# Designing a minibinder for an Aeromonas tail fiber assembly protein

The target, a tail fiber assembly protein from Aeromonas: MKYLFDGFGFYPYAMRKRYEESGSWPESGVDVDEDTRNQFALSQPPSGKVLGKADDGNPAWVEPPPPSLEERKDMARGKRDAILNATSWVVERHRDELSTETTTTLTSLQFDELQSYRQQLRDWPAQPGWPDIDMPPAPDWLAELKK

The starting binder, 70 residues long: MTKKEIKILEKDIEAYLKGYSRIDFYLKQIINILDGEEAKEFKKIYNSLYKISKKTTRKKLKKFFKKLLK

Computed backbone of the complex, before any changes:
Amino acid sequence: MKYLFDGFGFYPYAMRKRYEESGSWPESGVDVDEDTRNQFALSQPPSGKVLGKADDGNPAWVEPPPPSLEERKDMARGKRDAILNATSWVVERHRDELSTETTTTLTSLQFDELQSYRQQLRDWPAQPGWPDIDMPPAPDWLAELKK
Amino acid sequence: MTKKEIKILEKDIEAYLKGYSRIDFYLKQIINILDGEEAKEFKKIYNSLYKISKKTTRKKLKKFFKKLLK
């Protein structure tokens, strides 16, 4: 067995003395051969998996841990930004239609609902409990629009 | 560090760079066993991982280990 696996990384036994001198040799782990180290440290993980520790301490591909608070905030901002970006054209069209005095795609009420929705999205990060609260609901008619 | 030990680290780094690997984790482990100016130089390479290409990282690491073997 050429490596010690501590649940996070692989430590070569050939270097054990150096890691012990620096106080960084793991207190516990399982011994693995070079083929096992190569499989888990040098190969692409299967889709949706990360390196982890099986119940017996051997390396395994596991589900990623739950996202941190900062990761959840980033994901929430990403979802909000995607909706703001995807609905920009509706606002721009309505304004162009008004300025050219053509029949508008949205009613005046629908446009007001869209602008209120978009403002609620911008304000969502300021709400108590964010990012672990629901996103503002979209107007029902919004999903039926086509570009 | 002995010449044999330096060659072990160099071989492992080349393997991690060729594979889809956690090179950042491995470089961090190596920092723990280096001293003085060598540790400072290696830490600069480690800290630049997200800013430079994999090709540039390989060149910097090869140069570093060439110095250690001399």

The site combines target helices (R18, Y19, R37, A41, L42), strands (Y3, F10, Y11) and loops (F8, G9, M15, S24, S43 to P45). The binder meets it with its first two helices and their adjoining loops.

All structures and outcomes here are computed, with nothing measured in a lab. Each mutant is made from the incumbent, the best design so far, and compared with it. Mutations always refer to the binder.

## 1. Y16K

Y16, in helix 1, rests against target A41 and L42. Would Y16K be expected to outcompete the incumbent? Plausibly not; they look evenly matched, and the starting design stays.

The lysine trades those contacts for a hydrogen bond to the target's F10 backbone. Binder Y26 gains a bond there too, while binder D12 and Y20 lose theirs to target Y3 and L42. Gains and losses may cancel.

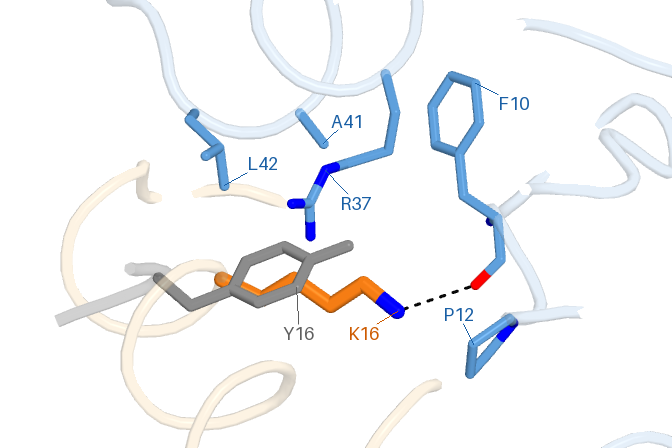
Y16K beside target F10, A41 and L42, with the old side chain gray, the new one orange and target residues blue. In every panel, a dashed line is a polar contact in that particular model; the text follows the consensus of the predictions, so the two can differ.

## 2. D12N

D12, in helix 1, hydrogen-bonds to target Y3 and forms a salt bridge with target R37. What does D12N do to predicted affinity? It lowers it.

The mutant cannot be placed reliably on the target. Asparagine is nearly aspartate's size but neutral, so the lost charge pairing is the likely cause.

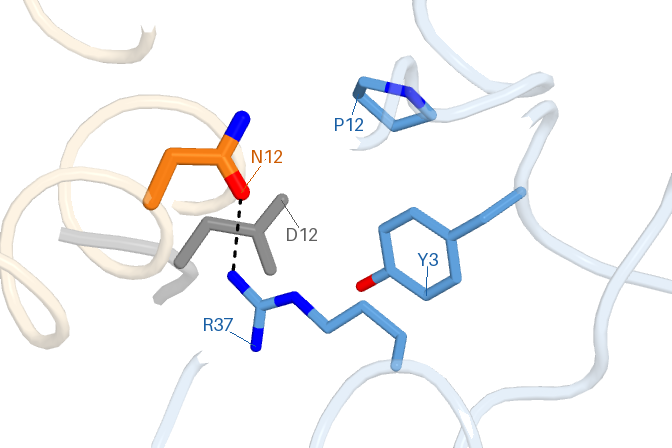
D12N with target Y3, P12 and R37.

## 3. M1D/E5T/R22D

The terminal M1 touches target R18. E5, in helix 1, lies against target M15 and forms a salt bridge with R18, while loop residue R22 hydrogen-bonds to the target's F8 backbone. Does this mutant weaken or strengthen the modelled association? It weakens it.

No dependable binding arrangement emerges. Threonine cannot keep the salt bridge, but the three mutations cannot be judged separately.

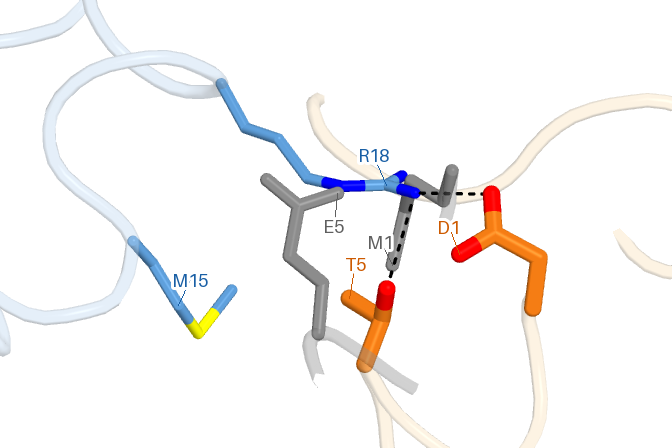
E5T and M1D with target M15 and R18.

## 4. E5S

This mutant changes only E5, the partner of target M15 and R18. Is binding predicted to survive E5S intact? No, it weakens sharply.

The binder's placement becomes uncertain. Serine is short and neutral, so it probably neither covers the methionine nor holds the arginine.

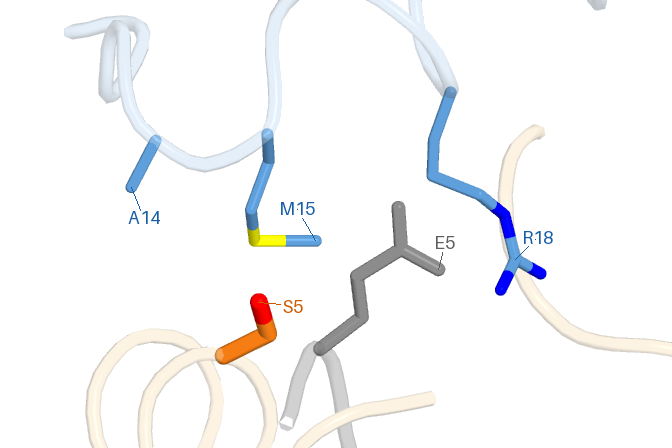
E5S with target A14, M15 and R18.

## 5. Y20V

Y20, in the loop after helix 1, lies along target S43, Q44 and P45, and shares a backbone hydrogen bond with target L42. Does Y20V raise, lower or preserve predicted binding? It lowers it.

There is no trustworthy complex to inspect. Valine could still make the backbone bond, so its smaller surface or its effect on loop shape may be responsible.

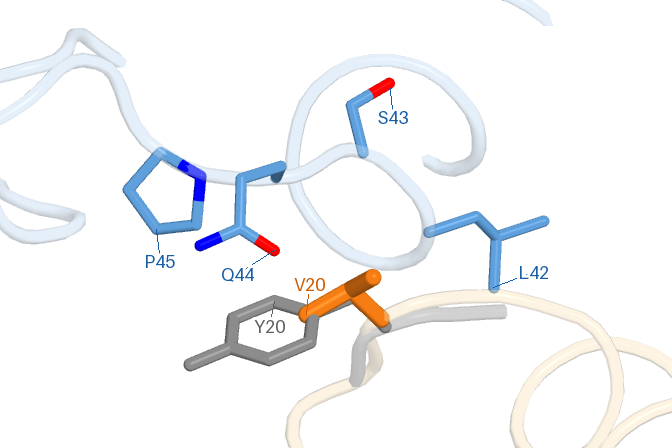
Y20V with target L42, S43, Q44 and P45.

## 6. A15S

A15, in helix 1, just grazes target L42. Does A15S weaken or strengthen predicted binding? Neither; it holds steady, and the incumbent stays.

Serine adds a hydrogen bond to target R37. An exposed bond like this may only replace one made with water.

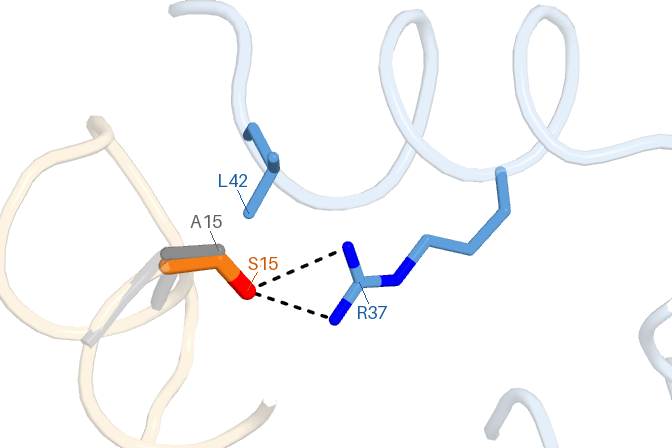
A15S with target R37 and L42.

## 7. D12E

D12 still links target Y3 and R37. Would D12E be expected to outcompete the incumbent? Yes, plausibly it would, and it becomes the incumbent.

Glutamate keeps the hydrogen bond and the salt bridge, and also leans against Y3. Its extra methylene likely adds contact while preserving the charge that asparagine lacks.

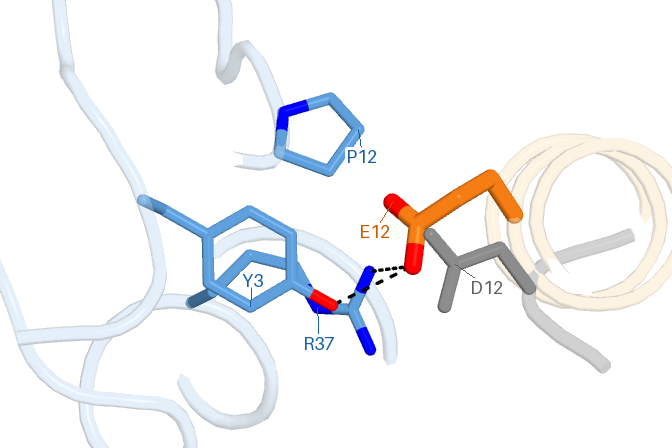
D12E with target Y3, P12 and R37.

## 8. E5A/F25L/Y26F

E5 engages target M15 and R18. In helix 2, F25 covers target F8 and G9, and Y26 touches target F10 and hydrogen-bonds to its backbone. What does this trio do to predicted affinity? It lowers it greatly.

The prediction settles on no credible arrangement. Given E5S, losing the glutamate could be enough, though the aromatic changes may contribute.

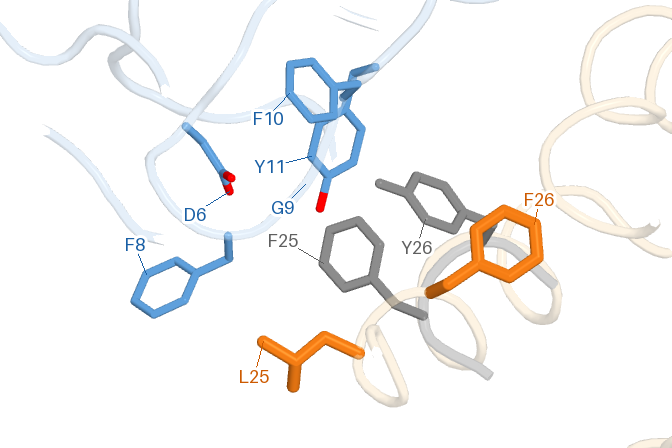
F25L and Y26F with target F8, G9, F10 and Y11.

## 9. N32P

N32, in helix 2, touches target S24. Does N32P weaken or strengthen the modelled association? It strengthens it, and the mutation is carried forward.

Proline still touches S24. Binder Q29 gains a hydrogen bond to the target's F10 backbone, while binder M1 leaves target M15. Proline often disrupts helices, but here it may reshape helix 2 favorably.

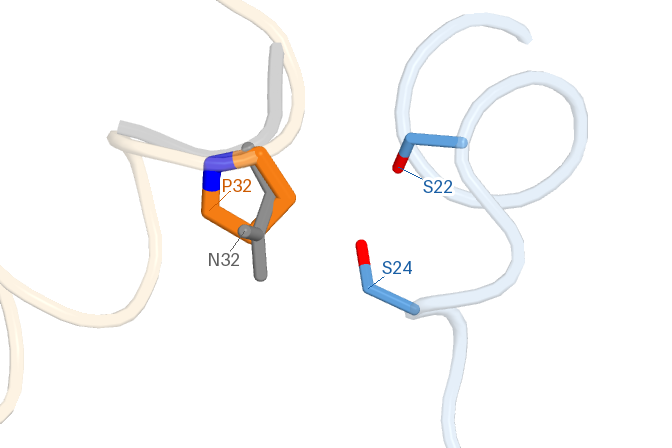
N32P with target S22 and S24.

## 10. L9I/A15I/F25G

L9, in helix 1, sits against target M15; A15 now meets target L42; and F25 covers target F8 and G9. Is binding predicted to survive these mutations intact? Yes, and it improves, so all three are kept.

I9 keeps the M15 contact, I15 spans target R37 and L42, and G25 makes no lasting contact. Binder K18 reaches L42, and binder S21 meets target P45 and hydrogen-bonds to the S43 backbone, while binder I8, Y16 and Y20 each give up some contact. More nonpolar surface at position 15 may help, but no single mutation can be credited.

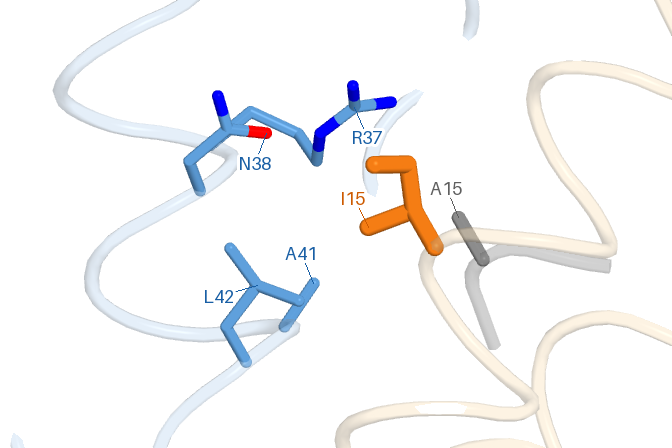
A15I with target R37, N38, A41 and L42.

## 11. P32Y

P32 rests against target S24. Does P32Y raise, lower or preserve predicted binding? It lowers it.

Tyrosine keeps that contact, and its backbone hydrogen-bonds to target S22, but binder S21 loses target S43 and P45. Asparagine, proline and tyrosine all touch S24, so proline's advantage may lie in backbone shape.

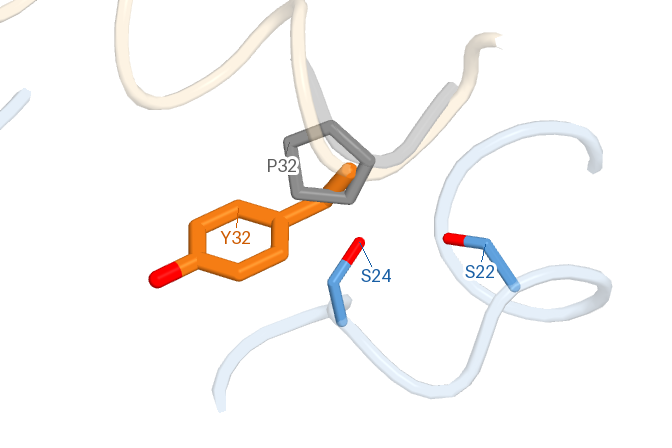
P32Y with target S22 and S24.

## 12. Y16R/G19D/I30A

In helix 1, Y16 touches target A41 and the G19 backbone hydrogen-bonds to target Q44. I30, in helix 2, brushes target Y19. Does this mutant weaken or strengthen predicted binding? It weakens it greatly.

The binder shifts. R16 reaches target L51 and the F40 backbone, D19 skims target V50, and A30 has no stable partner. Binder M1 and E5 lose their packing against R18, and E5 against M15, which likely outweighs the new contacts. Which mutation drives the shift is unresolved.

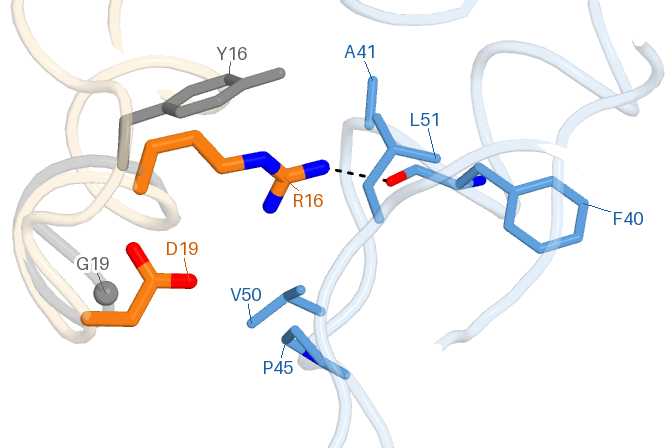
Y16R and G19D with target F40, A41, V50 and L51, the old binder laid onto the new pose.

## 13. E12H

E12 lies against target Y3, hydrogen-bonds to it and pairs with target R37. Would E12H be expected to outcompete the incumbent? No, plausibly it would lose by a wide margin.

Histidine touches target Y3 and P12 and hydrogen-bonds to R37, but the salt bridge and the bond to Y3 are gone. Binder S21 also leaves target S43 and P45. Together with D12N, this suggests the position needs a negative charge.

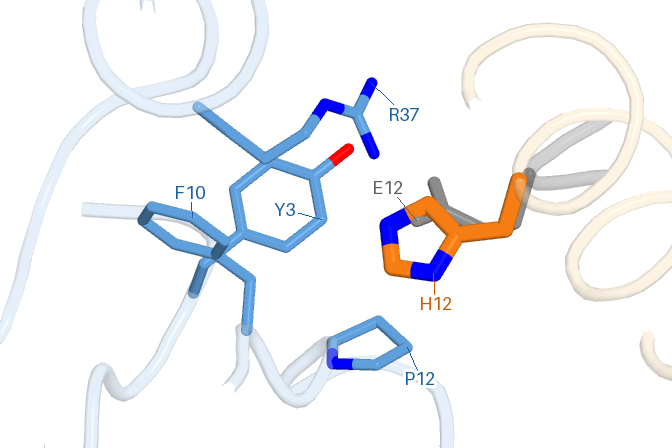
E12H with target Y3, P12 and R37.

## 14. Y16D

Y16 rests against target A41. What does Y16D do to predicted affinity? It lowers it.

Aspartate finds no consistent partner, and binder S21 loses its bond to target S43. Lysine was tolerated in the starting design, so the trouble may be aspartate's short reach, charge or poor fit in a helix, more than the missing ring.

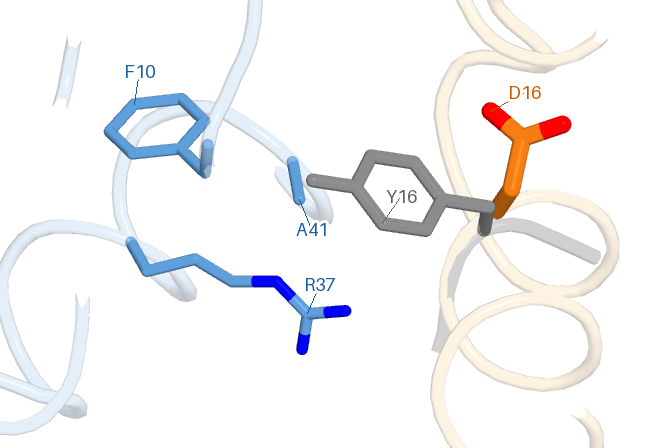
Y16D with target F10, R37 and A41.

## 15. D35E

D35, in the loop after helix 2, has no persistent contact with the target. Does D35E weaken or strengthen the modelled association? It does neither, and D35 stays.

Glutamate also stays clear of the target, as might be expected of a conservative swap away from the interface.

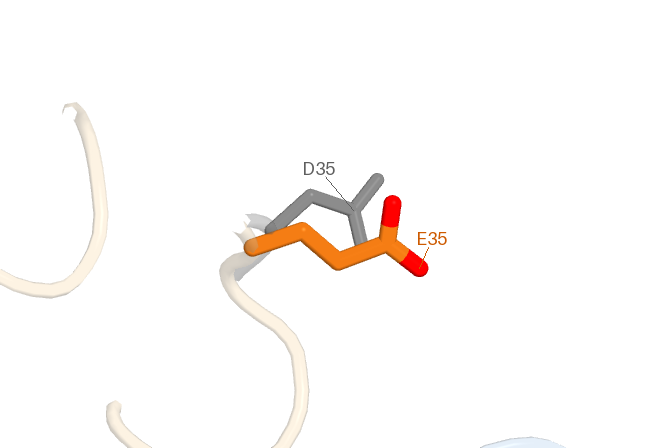
D35E, with no target residue near enough to draw.

## 16. I15V

I15 lies against target R37 and L42. Is binding predicted to survive I15V intact? Yes, about unchanged, and the incumbent keeps its place.

Valine holds both contacts, and binder E12 gains target P12. Isoleucine's extra carbon appears dispensable.

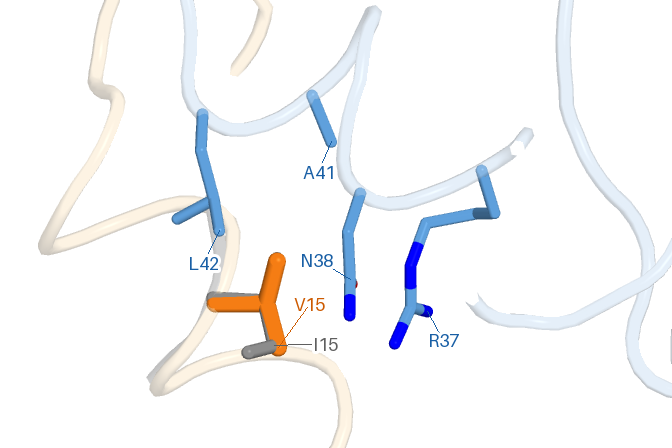
I15V with target R37, N38, A41 and L42.

## 17. Y20W/Y26W/Q29R

Y20 now only brushes target A41, and Y26 has no regular partner. Q29, in helix 2, hydrogen-bonds to the target's F10 backbone and lies against target Y11 and Y19. Does this mutant raise, lower or preserve predicted binding? It lowers it sharply.

W20 makes no lasting contact and W26 merely skims F10. R29 touches target G9 and Y11 and bonds to Y19 through its own backbone, but the F10 bond disappears. That loss or the tryptophans' bulk could be responsible.

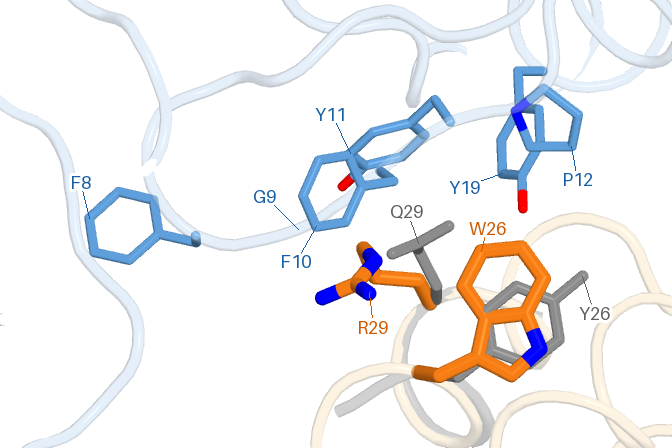
Q29R and Y26W with target G9, F10, Y11 and Y19.

## 18. I30F

I30 sits at the fringe of the interface, grazing target Y19. Does I30F weaken or strengthen predicted binding? It weakens it.

Phenylalanine also only grazes Y19, so local contacts do not explain the result. Binder K18 loses target L42, and binder S21 loses target S43 and P45 as binder Y20 moves against S43 and Q44. The larger ring may disturb the binder's own packing.

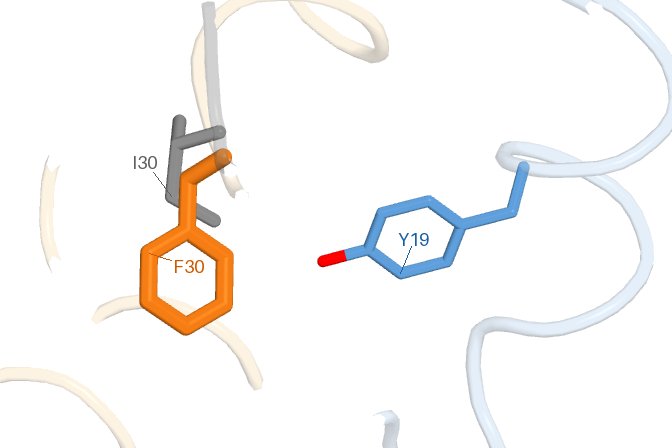
I30F with target Y19.

## 19. I9S

I9 sits against target M15. Would I9S be expected to outcompete the incumbent? No, plausibly it would lose heavily.

No reliable complex is predicted. Leucine and isoleucine both offer the methionine a nonpolar surface, which small, polar serine probably cannot replace.

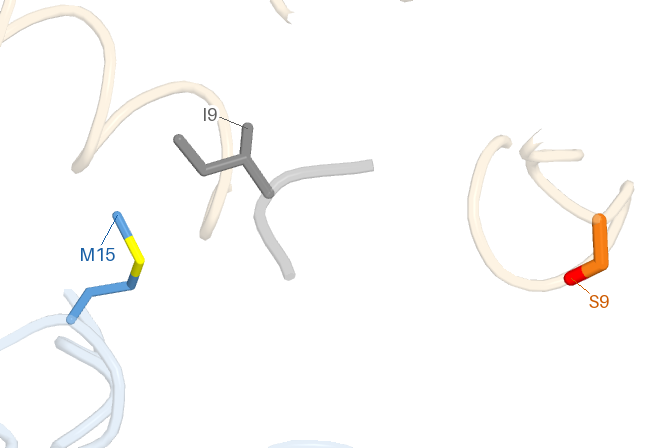
I9S with target M15, the mutant laid onto the earlier design's pose.

## What this target wants

The best design is mutant 10, carrying L9I/D12E/A15I/F25G/N32P: MTKKEIKIIEKEIEIYLKGYSRIDGYLKQIIPILDGEEAKEFKKIYNSLYKISKKTTRKKLKKFFKKLLK

Its interface is modelled with confidence, and it is predicted to bind far better than the starting design.

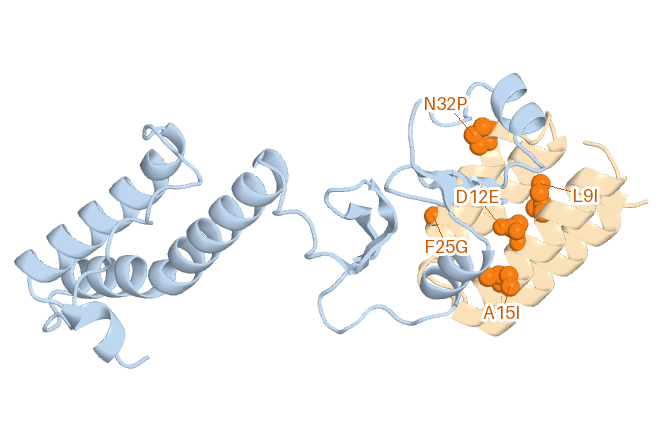
The final complex, with the target pale blue, the binder pale orange and side chains that differ from the start as orange spheres.

The predictions favor a binder anchored by helix 1, with glutamate at position 5 for target R18 and M15, glutamate at 12 for target R37 and Y3, and a sizeable nonpolar residue at 9 for M15. Isoleucine and valine serve about equally at 15, against target R37 and L42.

Further along, they favor proline at 32, beside target S24. The best design also bonds to the target's backbone through S21, R22 and Q29, and sets I33 against target R18 and Y19, though none of these is tested alone. The ring at 25 is dispensable in this design.

The predictions argue against neutral residues at 5 and 12, serine at 9, aspartate at 16, phenylalanine at 30, tyrosine at 32 and, at least in the starting design, valine at 20. They give little reason to trade a salt bridge or nonpolar contact for an extra hydrogen bond.